# Redesigning a minibinder against a DinB-like protein

The target is a DinB-like domain-containing protein from Sphingobacteriaceae, and the sequence here may be just one domain of it. The binding site is mostly helical, with contributions from strands and loops.

Target sequence: MTKQFEIFRKTRIFALDYIKDLTTDQLNEIPKGFNNNIIWNLAHLISTPQAVCYYRLGLPIKVDENIFNNYRNGTLPQPFVNSHQIEEIKNLLIKNIDDLEQDYIDGLFHQSKSWTTKSGIELVTIEDNLKFLIWHDGTHIGVIMAMKKLVV

Starting minibinder, 65 residues: MSKSEKKIKKKLEKKLEKLLEKLEKEFKKALKSDNPEELFAIGIAMYFVAFAMAQLGGDVEMFDF

The two are predicted to dock like this:
């Protein structure tokens, strides 16, 4: 699992580096053809592991409820995310991988339950879920890369 | 759009659909392997193939997560 957490961190470092020169306004812009923005997609990478690994199992989430609830699947972008909130989101992107790894090492997820994604993929173990989340990072980082071309 | 441009667009849409199907198969295989770099790469690739299909035809479901 060390390799999987290493790659998970690399996805987050890649995303942060990719957007490092964008302004608060650019991160908030909803580009033509999209229904959300870059900052929503960054924060969504925080909320989804919380939903899949913690909330689904009845475990306490490791982020403020506002971040969890405002950026879950199916939510709309906030009207405006300010620079302080953006910095909090950026810090959480890395911190939450470290927390997830520690909770994994501590055996927090030993009673993981299987579930099936909307596309019909069964995820049985916590390891299955962690691999799924790396793929999920890839899809949303793809979204961010496309959006950046439209806001710069 | 010229008749030639419409033919090229339709051919590209079919190739992208086939590529997306192959990527979905690779994703399912990668879930069963110990290769997380592949999962990250497949995620990016699947998004861009789906995005390109949407730009050409506007009738592809983006990923639900």
């Amino acid at each position: 699992m060390t390799k999987q957490f290493e790659i998970f961190r690399k996805t987050r470092i890649f995303a942060l580096d990719y957007i490092k020169d964008l302004t608060t306004d650019q991160l908030n812009e909803i580009p033509k053809g999209f229904n959300n923005n870059i900052i929503w997609n960054l924060a969504h990478l925080i909320s989804t592991p919380q939903a899949v690994c913690y909330y689904r199992l009845g475990l306490p989430i490791k982020v403020d409820e506002n971040i969890f609830n405002n950026y879950r699947n199916g939510t709309l972008p906030q009207p405006f995310v300010n620079s302080h909130q953006i910095e909090e989101i950026k810090n959480l992107l890395i911190k939450n991988i470290d927390d997830l790894e520690q909770d994994y090492i501590d055996g927090l997820f030993h009673q993981s339950k299987s579930w099936t994604t909307k596309s019909g993929i069964e995820l049985v173990t916590i390891e299955d879920n962690l691999k799924f989340l790396i793929w999920h990072d890839g899809t949303h980082i793809g979204v961010i890369m496309a959006m950046k071309k439209l806001v710069v | 759009m010229s008749k030639s441009e419409k033919k090229i667009k339709k051919k590209l849409e079919k190739k992208l659909e086939k590529l997306l199907e192959k990527l979905e198969k690779e994703f399912k295989k990668a879930l069963k392997s110990d290769n997380p770099e592949e999962l990250f790469a497949i995620g990016i690739a699947m998004y861009f193939v789906a995005f390109a299909m949407a730009q050409l035809g506007g009738d592809v479901e983006m990923f639900d997560f």

A target helix carrying Lys131, Trp135, Gly138, His140 and Gly142 runs through the site. The binder meets it with two helices and a C-terminal tail. Each variant is built on the baseline, the best design so far, and compared with it. However plausible they look, all structures and binding effects here are computed predictions, not measurements.

## L31W+G43A

What does L31W+G43A do to binding strength? Predicted strength falls sharply.

In the baseline, binder Leu31 in the first helix rests against target Ile121 and Lys131, while binder Gly43 in the second skims target Trp135, Gly138 and Thr139. Both substitutions add bulk, but the variant cannot be placed reliably on the target, so contacts cannot explain the loss. The starting design stays.

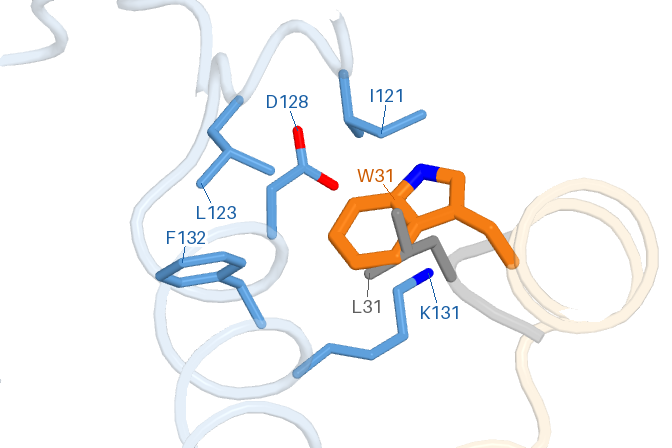
L31W, with the old side chain in gray, the new one in orange, and target residues including Ile121, Lys131 and Phe132 in blue. Throughout, dashed lines are the polar contacts of just the one model drawn; the text follows the consensus of the predictions, so the two can differ.

## G43Y+D64L

Does G43Y+D64L show enhanced affinity over the baseline? No, predicted affinity is greatly diminished.

No dependable binding mode emerges. Tyrosine may be too large for the space where binder Gly43 faces the target helix, and leucine cannot keep the salt bridge from binder Asp64 to target Lys118. Either could contribute.

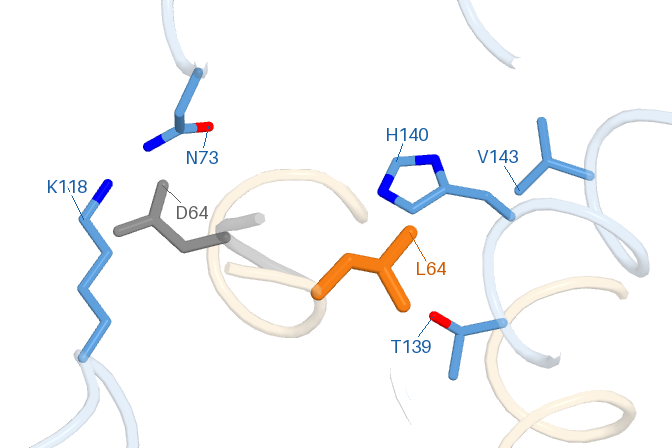
D64L, shown with target residues including Lys118, Thr139 and His140.

## F27S+L39E

Would swapping the baseline for F27S+L39E improve the binder? No, it is a large predicted setback.

Binder Phe27 normally covers target Ile121 and Trp135, and binder Leu39 lies against target Lys131, Ile134 and Trp135. A small polar serine and a charged glutamate probably suit this greasy patch poorly, though the variant's placement is too uncertain to confirm it.

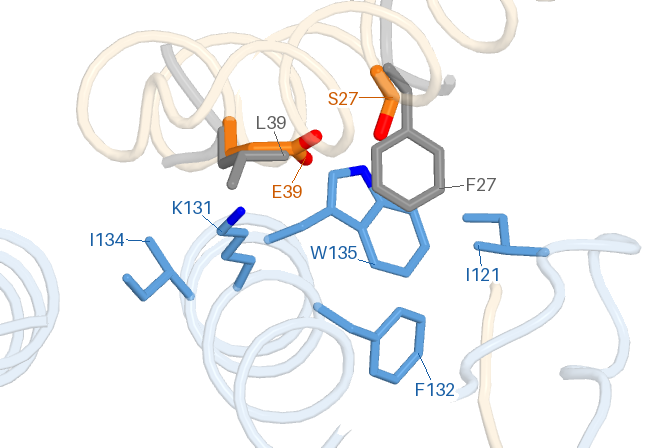
F27S and L39E, with target Ile121, Lys131, Ile134 and Trp135.

## M46Q+F48L

How does M46Q+F48L affect binding strength? Predicted strength increases, making this the new baseline.

Binder Met46 simply leans on target Trp135, whereas Gln46 keeps that contact and adds a hydrogen bond. Binder Phe48 touches target Gly142 and Met145, and the smaller Leu48 keeps Gly142. Elsewhere, binder Ile44 gains a backbone-to-backbone hydrogen bond with target Gly138, binder Phe51 reaches target Ala146, and binder Leu39 leaves target Ile134. The helix may seat better, but neither substitution can take sole credit.

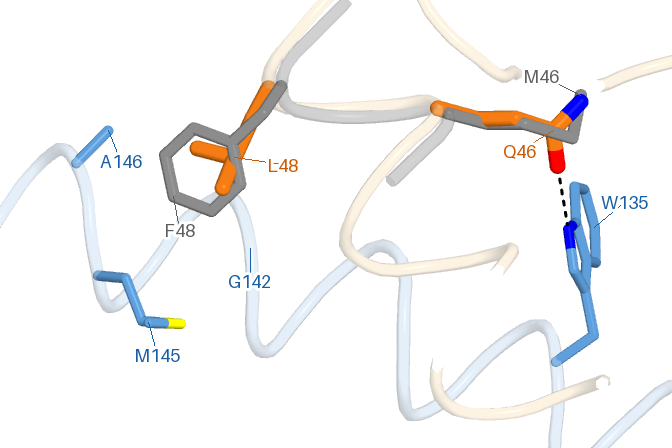
M46Q and F48L, with target Trp135, Gly142, Met145 and Ala146.

## I42A+D64Q

Is affinity enhanced in I42A+D64Q? No, computed affinity is much lower.

Binder residue 42 only grazes target Trp135, as isoleucine or alanine. In the current baseline, binder Asp64 has just a faint contact with target Lys118, and Gln64 has an equally faint one with target Asn35. These small differences do not explain the drop.

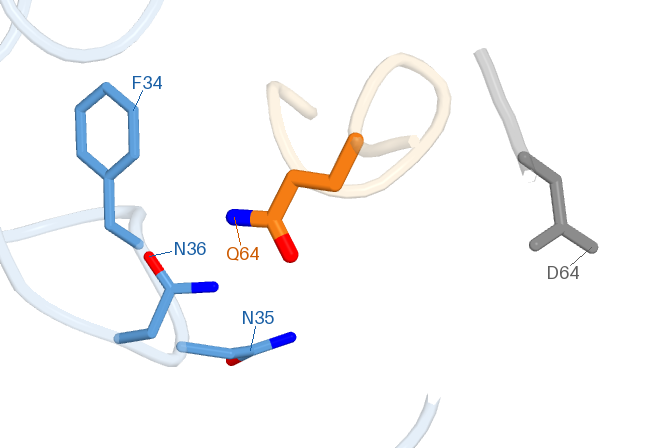
D64Q near target Phe34, Asn35 and Asn36, with the old binder overlaid on the new pose.

## D64Y+F65N

Would D64Y+F65N be an improvement? No, it is predicted to be a lateral change, and the baseline stays.

Binder Tyr64 brushes target His140 in place of Lys118. Binder Phe65 lies against target Trp135 and Thr139, while Asn65 meets target Asn73 and Lys118 and makes a backbone hydrogen bond to His136. The new polar contacts may offset the lost aromatic packing.

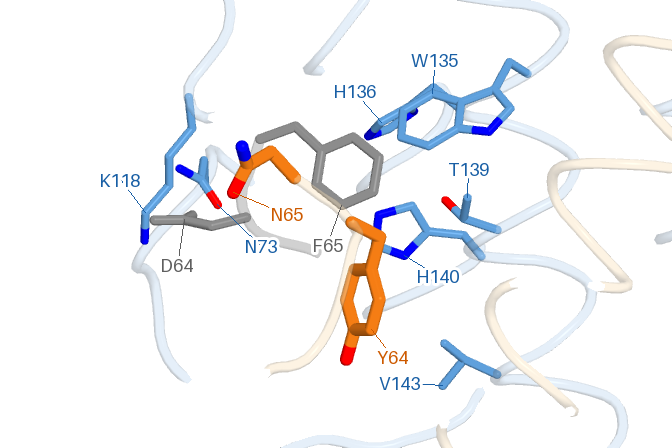
D64Y and F65N, with target residues including Asn73, Lys118, Trp135, His136 and His140.

## P36A+G43A+F65D

What is the impact of P36A+G43A+F65D? Modelled binding strength decreases steeply.

Binder Ala36 keeps proline's contact with target Ile7 but trades Lys3 and Gln4 for Ile134. Binder Ala43 presses on target Trp135, Gly138 and Thr139, and binder Asp65 hydrogen-bonds to target His44, His136 and His140.

Binder Asp34 gains a salt bridge to target Lys131, but binder Leu31 and Leu39 lose packing and Ile44 loses its backbone hydrogen bond. Poorer seating of the helices may outweigh the gains.

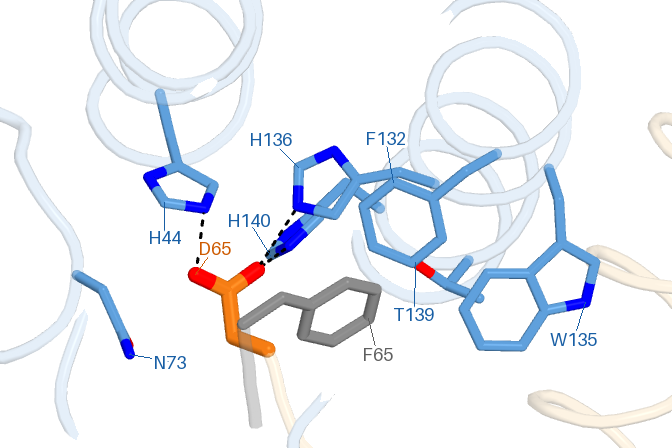
F65D, with target residues including His44, Asn73, His136 and His140.

## I42V+G43D

Does I42V+G43D bind more tightly than the baseline? No, it is predicted to bind far more weakly.

Valine trims binder Ile42, which hardly reaches target Trp135. Aspartate puts bulk and charge where binder Gly43 approaches target Trp135, Gly138 and Thr139. Burying that charge could be costly, but there is no trustworthy complex to check.

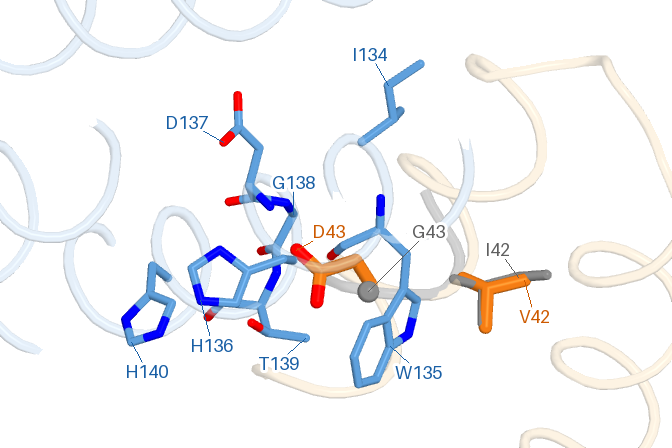
I42V and G43D laid onto the earlier design's pose, beside target Trp135, Gly138 and Thr139.

## F27L+F51M

Would moving to F27L+F51M help? No, the prediction is a major setback.

Binder Leu27 holds target Trp135 but loses Ile121, and binder Met51 holds target Phe34 but loses Ala146. Binder Gln46 also stops packing against target Trp135, although binder Asp34 gains a salt bridge to target Lys131. Each phenylalanine ring seems to span a gap that its hydrophobic replacement does not.

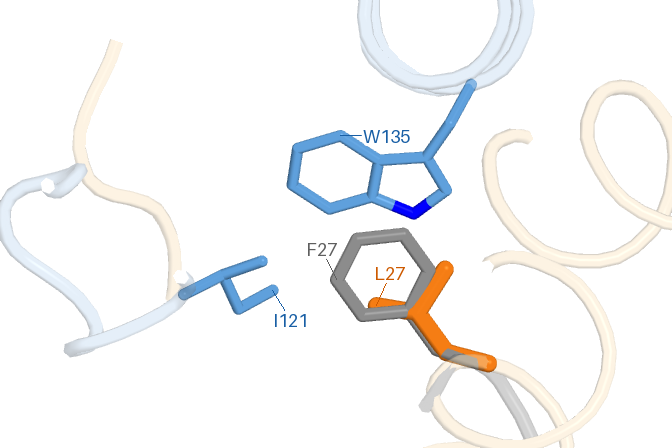
F27L, with target Ile121 and Trp135.

## F27Y+G43S+F65A

How does binding strength respond to F27Y+G43S+F65A? It drops heavily in the prediction.

All three original binder residues lie near target Trp135. The variant adds hydroxyl groups at 27 and 43 and removes the ring at 65. A more polar, less complete cover for the tryptophan is a possible cause, but no convincing bound arrangement is found.

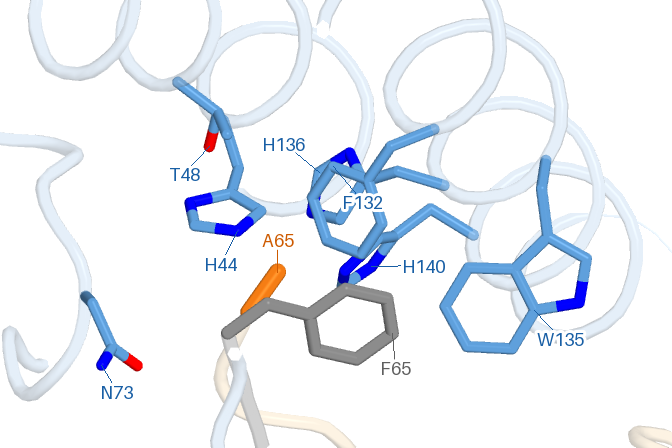
F65A, with target residues including Phe132, Trp135, His136 and His140.

## I44V+Y47L+F51S

Does I44V+Y47L+F51S enhance affinity? No, expected affinity is far lower.

Along the binder's second helix, Ile44 sits on target Gly138, Tyr47 covers target Thr139, Gly142 and Val143, and Phe51 spans target Phe34 and Ala146. Glycines leave shallow hollows on a helix that large side chains can fill. Shrinking all three binder residues probably spoils that fit, and the variant has no reliable placement.

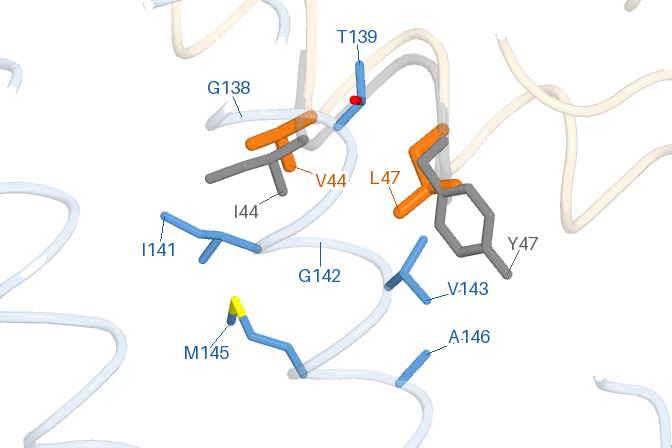
I44V and Y47L, with target residues including Gly138, Thr139, Gly142 and Val143.

## E37V+I42L

Would E37V+I42L make a better baseline? No, it is a predicted setback.

Binder Val37 touches target Ile7 as glutamate does, and binder Leu42 stays at the fringe of target Trp135. Valine removes a charge and is less suited to helices, which might matter, but the contacts offer no explanation.

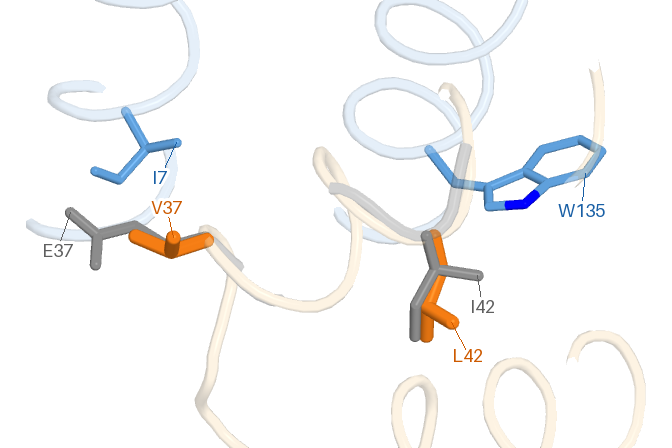
E37V and I42L, with target Ile7 and Trp135.

## M62L+D64P+F65D

What effect does M62L+D64P+F65D have on binding? Predicted strength increases, and all three substitutions carry forward.

Binder Pro64 settles against target Thr139 and His140, where aspartate only skimmed Lys118. Binder Asp65 gives up phenylalanine's packing on target Trp135 and Thr139 for hydrogen bonds to His44, His136 and His140. Binder Glu61 gains a salt bridge to target Lys118, while residue 62 has no lasting contact in either form.

Proline may stiffen the tail in a useful shape. F65D also appears in an earlier losing variant, so its histidine contacts do not guarantee a gain.

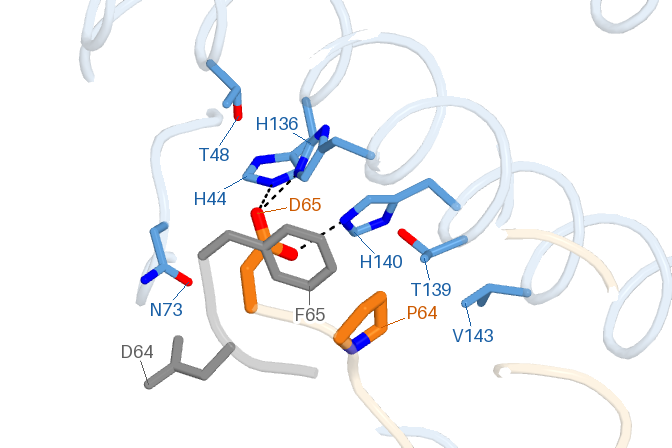
D64P and F65D, with target residues including His44, His136, Thr139 and His140.

## L31W+A54K

Does L31W+A54K show greater affinity than the baseline? Yes, predicted affinity is enhanced, and this becomes the baseline.

Binder Trp31 keeps leucine's contacts with target Ile121 and Lys131, including the backbone hydrogen bond, and extends to Leu123, Asp128 and Phe132. Binder residue 54 makes no consistent contact before or after.

Elsewhere in the binder, Asp34 gains a salt bridge to target Lys131, Pro36 shifts from target Lys3 to Ile134, and Ile44 reaches target Met145. Binder Ser33 loses its hydrogen bond to target Lys131, and binder Leu39 leaves target Trp135. The broad indole ring plausibly helps, but L31W fares badly alongside G43A in the starting design, so context appears to matter.

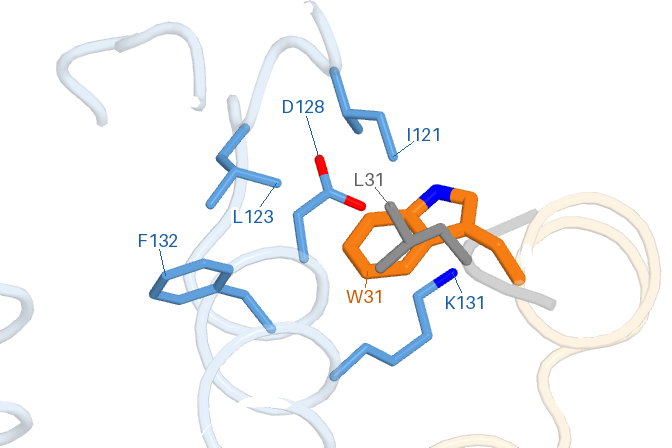
L31W, with target Ile121, Leu123, Asp128, Lys131 and Phe132.

## E24N+G43A

Would trading the baseline for E24N+G43A improve things? No, it is a sideways move in the prediction and is not kept.

Binder residue 24 has no stable target contact either way. Binder Ala43 packs against target Trp135 and Gly138, which glycine only skims, but binder Ile44 loses its hydrogen bond to target Gly138 and its contact with Met145. The methyl group may gain packing while nudging the helices apart.

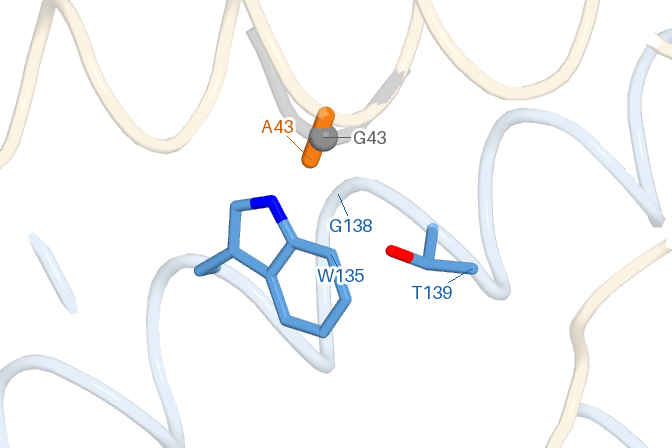
G43A, with target Trp135, Gly138 and Thr139.

## E38A+G43A

What does E38A+G43A do to binding strength? Predicted strength is essentially unaffected, so the baseline stands.

Neither Glu38 nor Ala38 of the binder steadily engages the target. Binder Ala43 again meets target Trp135 and Gly138, with the same losses at binder Ile44. Alanine thus appears tolerable in this baseline, and the earlier G43A losses cannot simply be blamed on it alone.

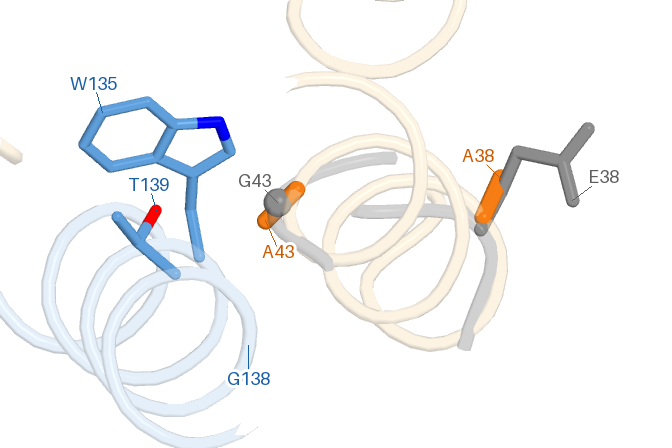
E38A and G43A, with target Trp135, Gly138 and Thr139.

## I42V+F51Y+D65F

Is affinity enhanced in I42V+F51Y+D65F? No, computed affinity is comparable, and the baseline is retained.

Binder residue 42 has no persistent contact in either form, and binder Tyr51 spans target Phe34 and Ala146 as phenylalanine does. In this baseline, binder Asp65 only brushes target Asn36 and Asn73. Its replacement, Phe65, lies against target Trp135, His136 and His140, with a backbone hydrogen bond to His140, while binder Pro64 loses target His140 and Val143. The two tail residues may compete for the same surface.

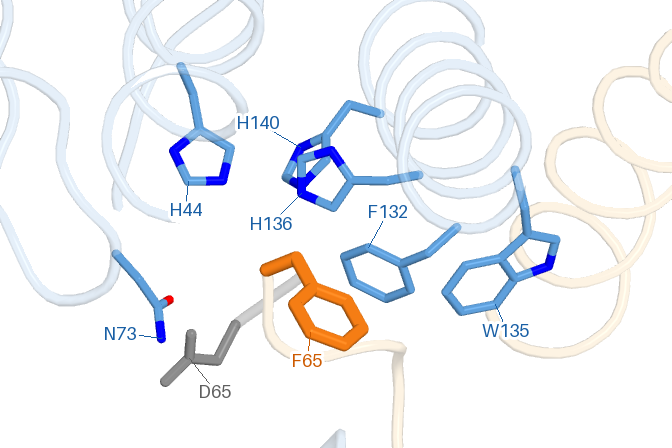
D65F near target Trp135, His136 and His140, with the old binder overlaid on the new pose.

## The final design

The best design overall comes from the L31W+A54K variant, which also carries M46Q+F48L and M62L+D64P+F65D. It is predicted to bind far better than the start, with a confidently modelled interface.

Final sequence: MSKSEKKIKKKLEKKLEKLLEKLEKEFKKAWKSDNPEELFAIGIAQYLVAFAMKQLGGDVELFPD

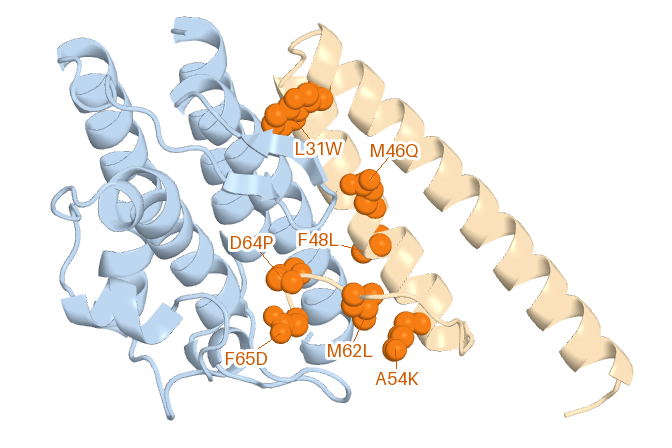
The whole final complex, with the target in pale blue, the binder in pale orange, and side chains that differ from the start as orange spheres.

## What this target wants from a binder

The predictions favor large hydrophobic side chains around the target's central helix. Binder Phe27 and Trp31 cover the patch around target Ile121, Lys131 and Trp135. Binder Phe40, Ile44, Tyr47 and Leu48 follow the surface around target Gly138 and Gly142, and an aromatic ring at binder position 51, phenylalanine or tyrosine, spans target Phe34 and Ala146.

The favored polar contacts pair binder Gln46 with target Trp135 and binder Asp34 with target Lys131. In the binder's tail, the best design places Pro64 against target His140, while position 65 appears to accept polar or aromatic residues.

Binder position 43 is best kept as glycine, with alanine tolerated in some contexts. Every variant with serine, aspartate or tyrosine there fares far worse. The predictions also discourage replacing binder Phe27, putting a charge at Leu39, or shrinking Ile44, Tyr47 and Phe51 together. Because the substitutions all come in groups, each single-position preference remains an inference.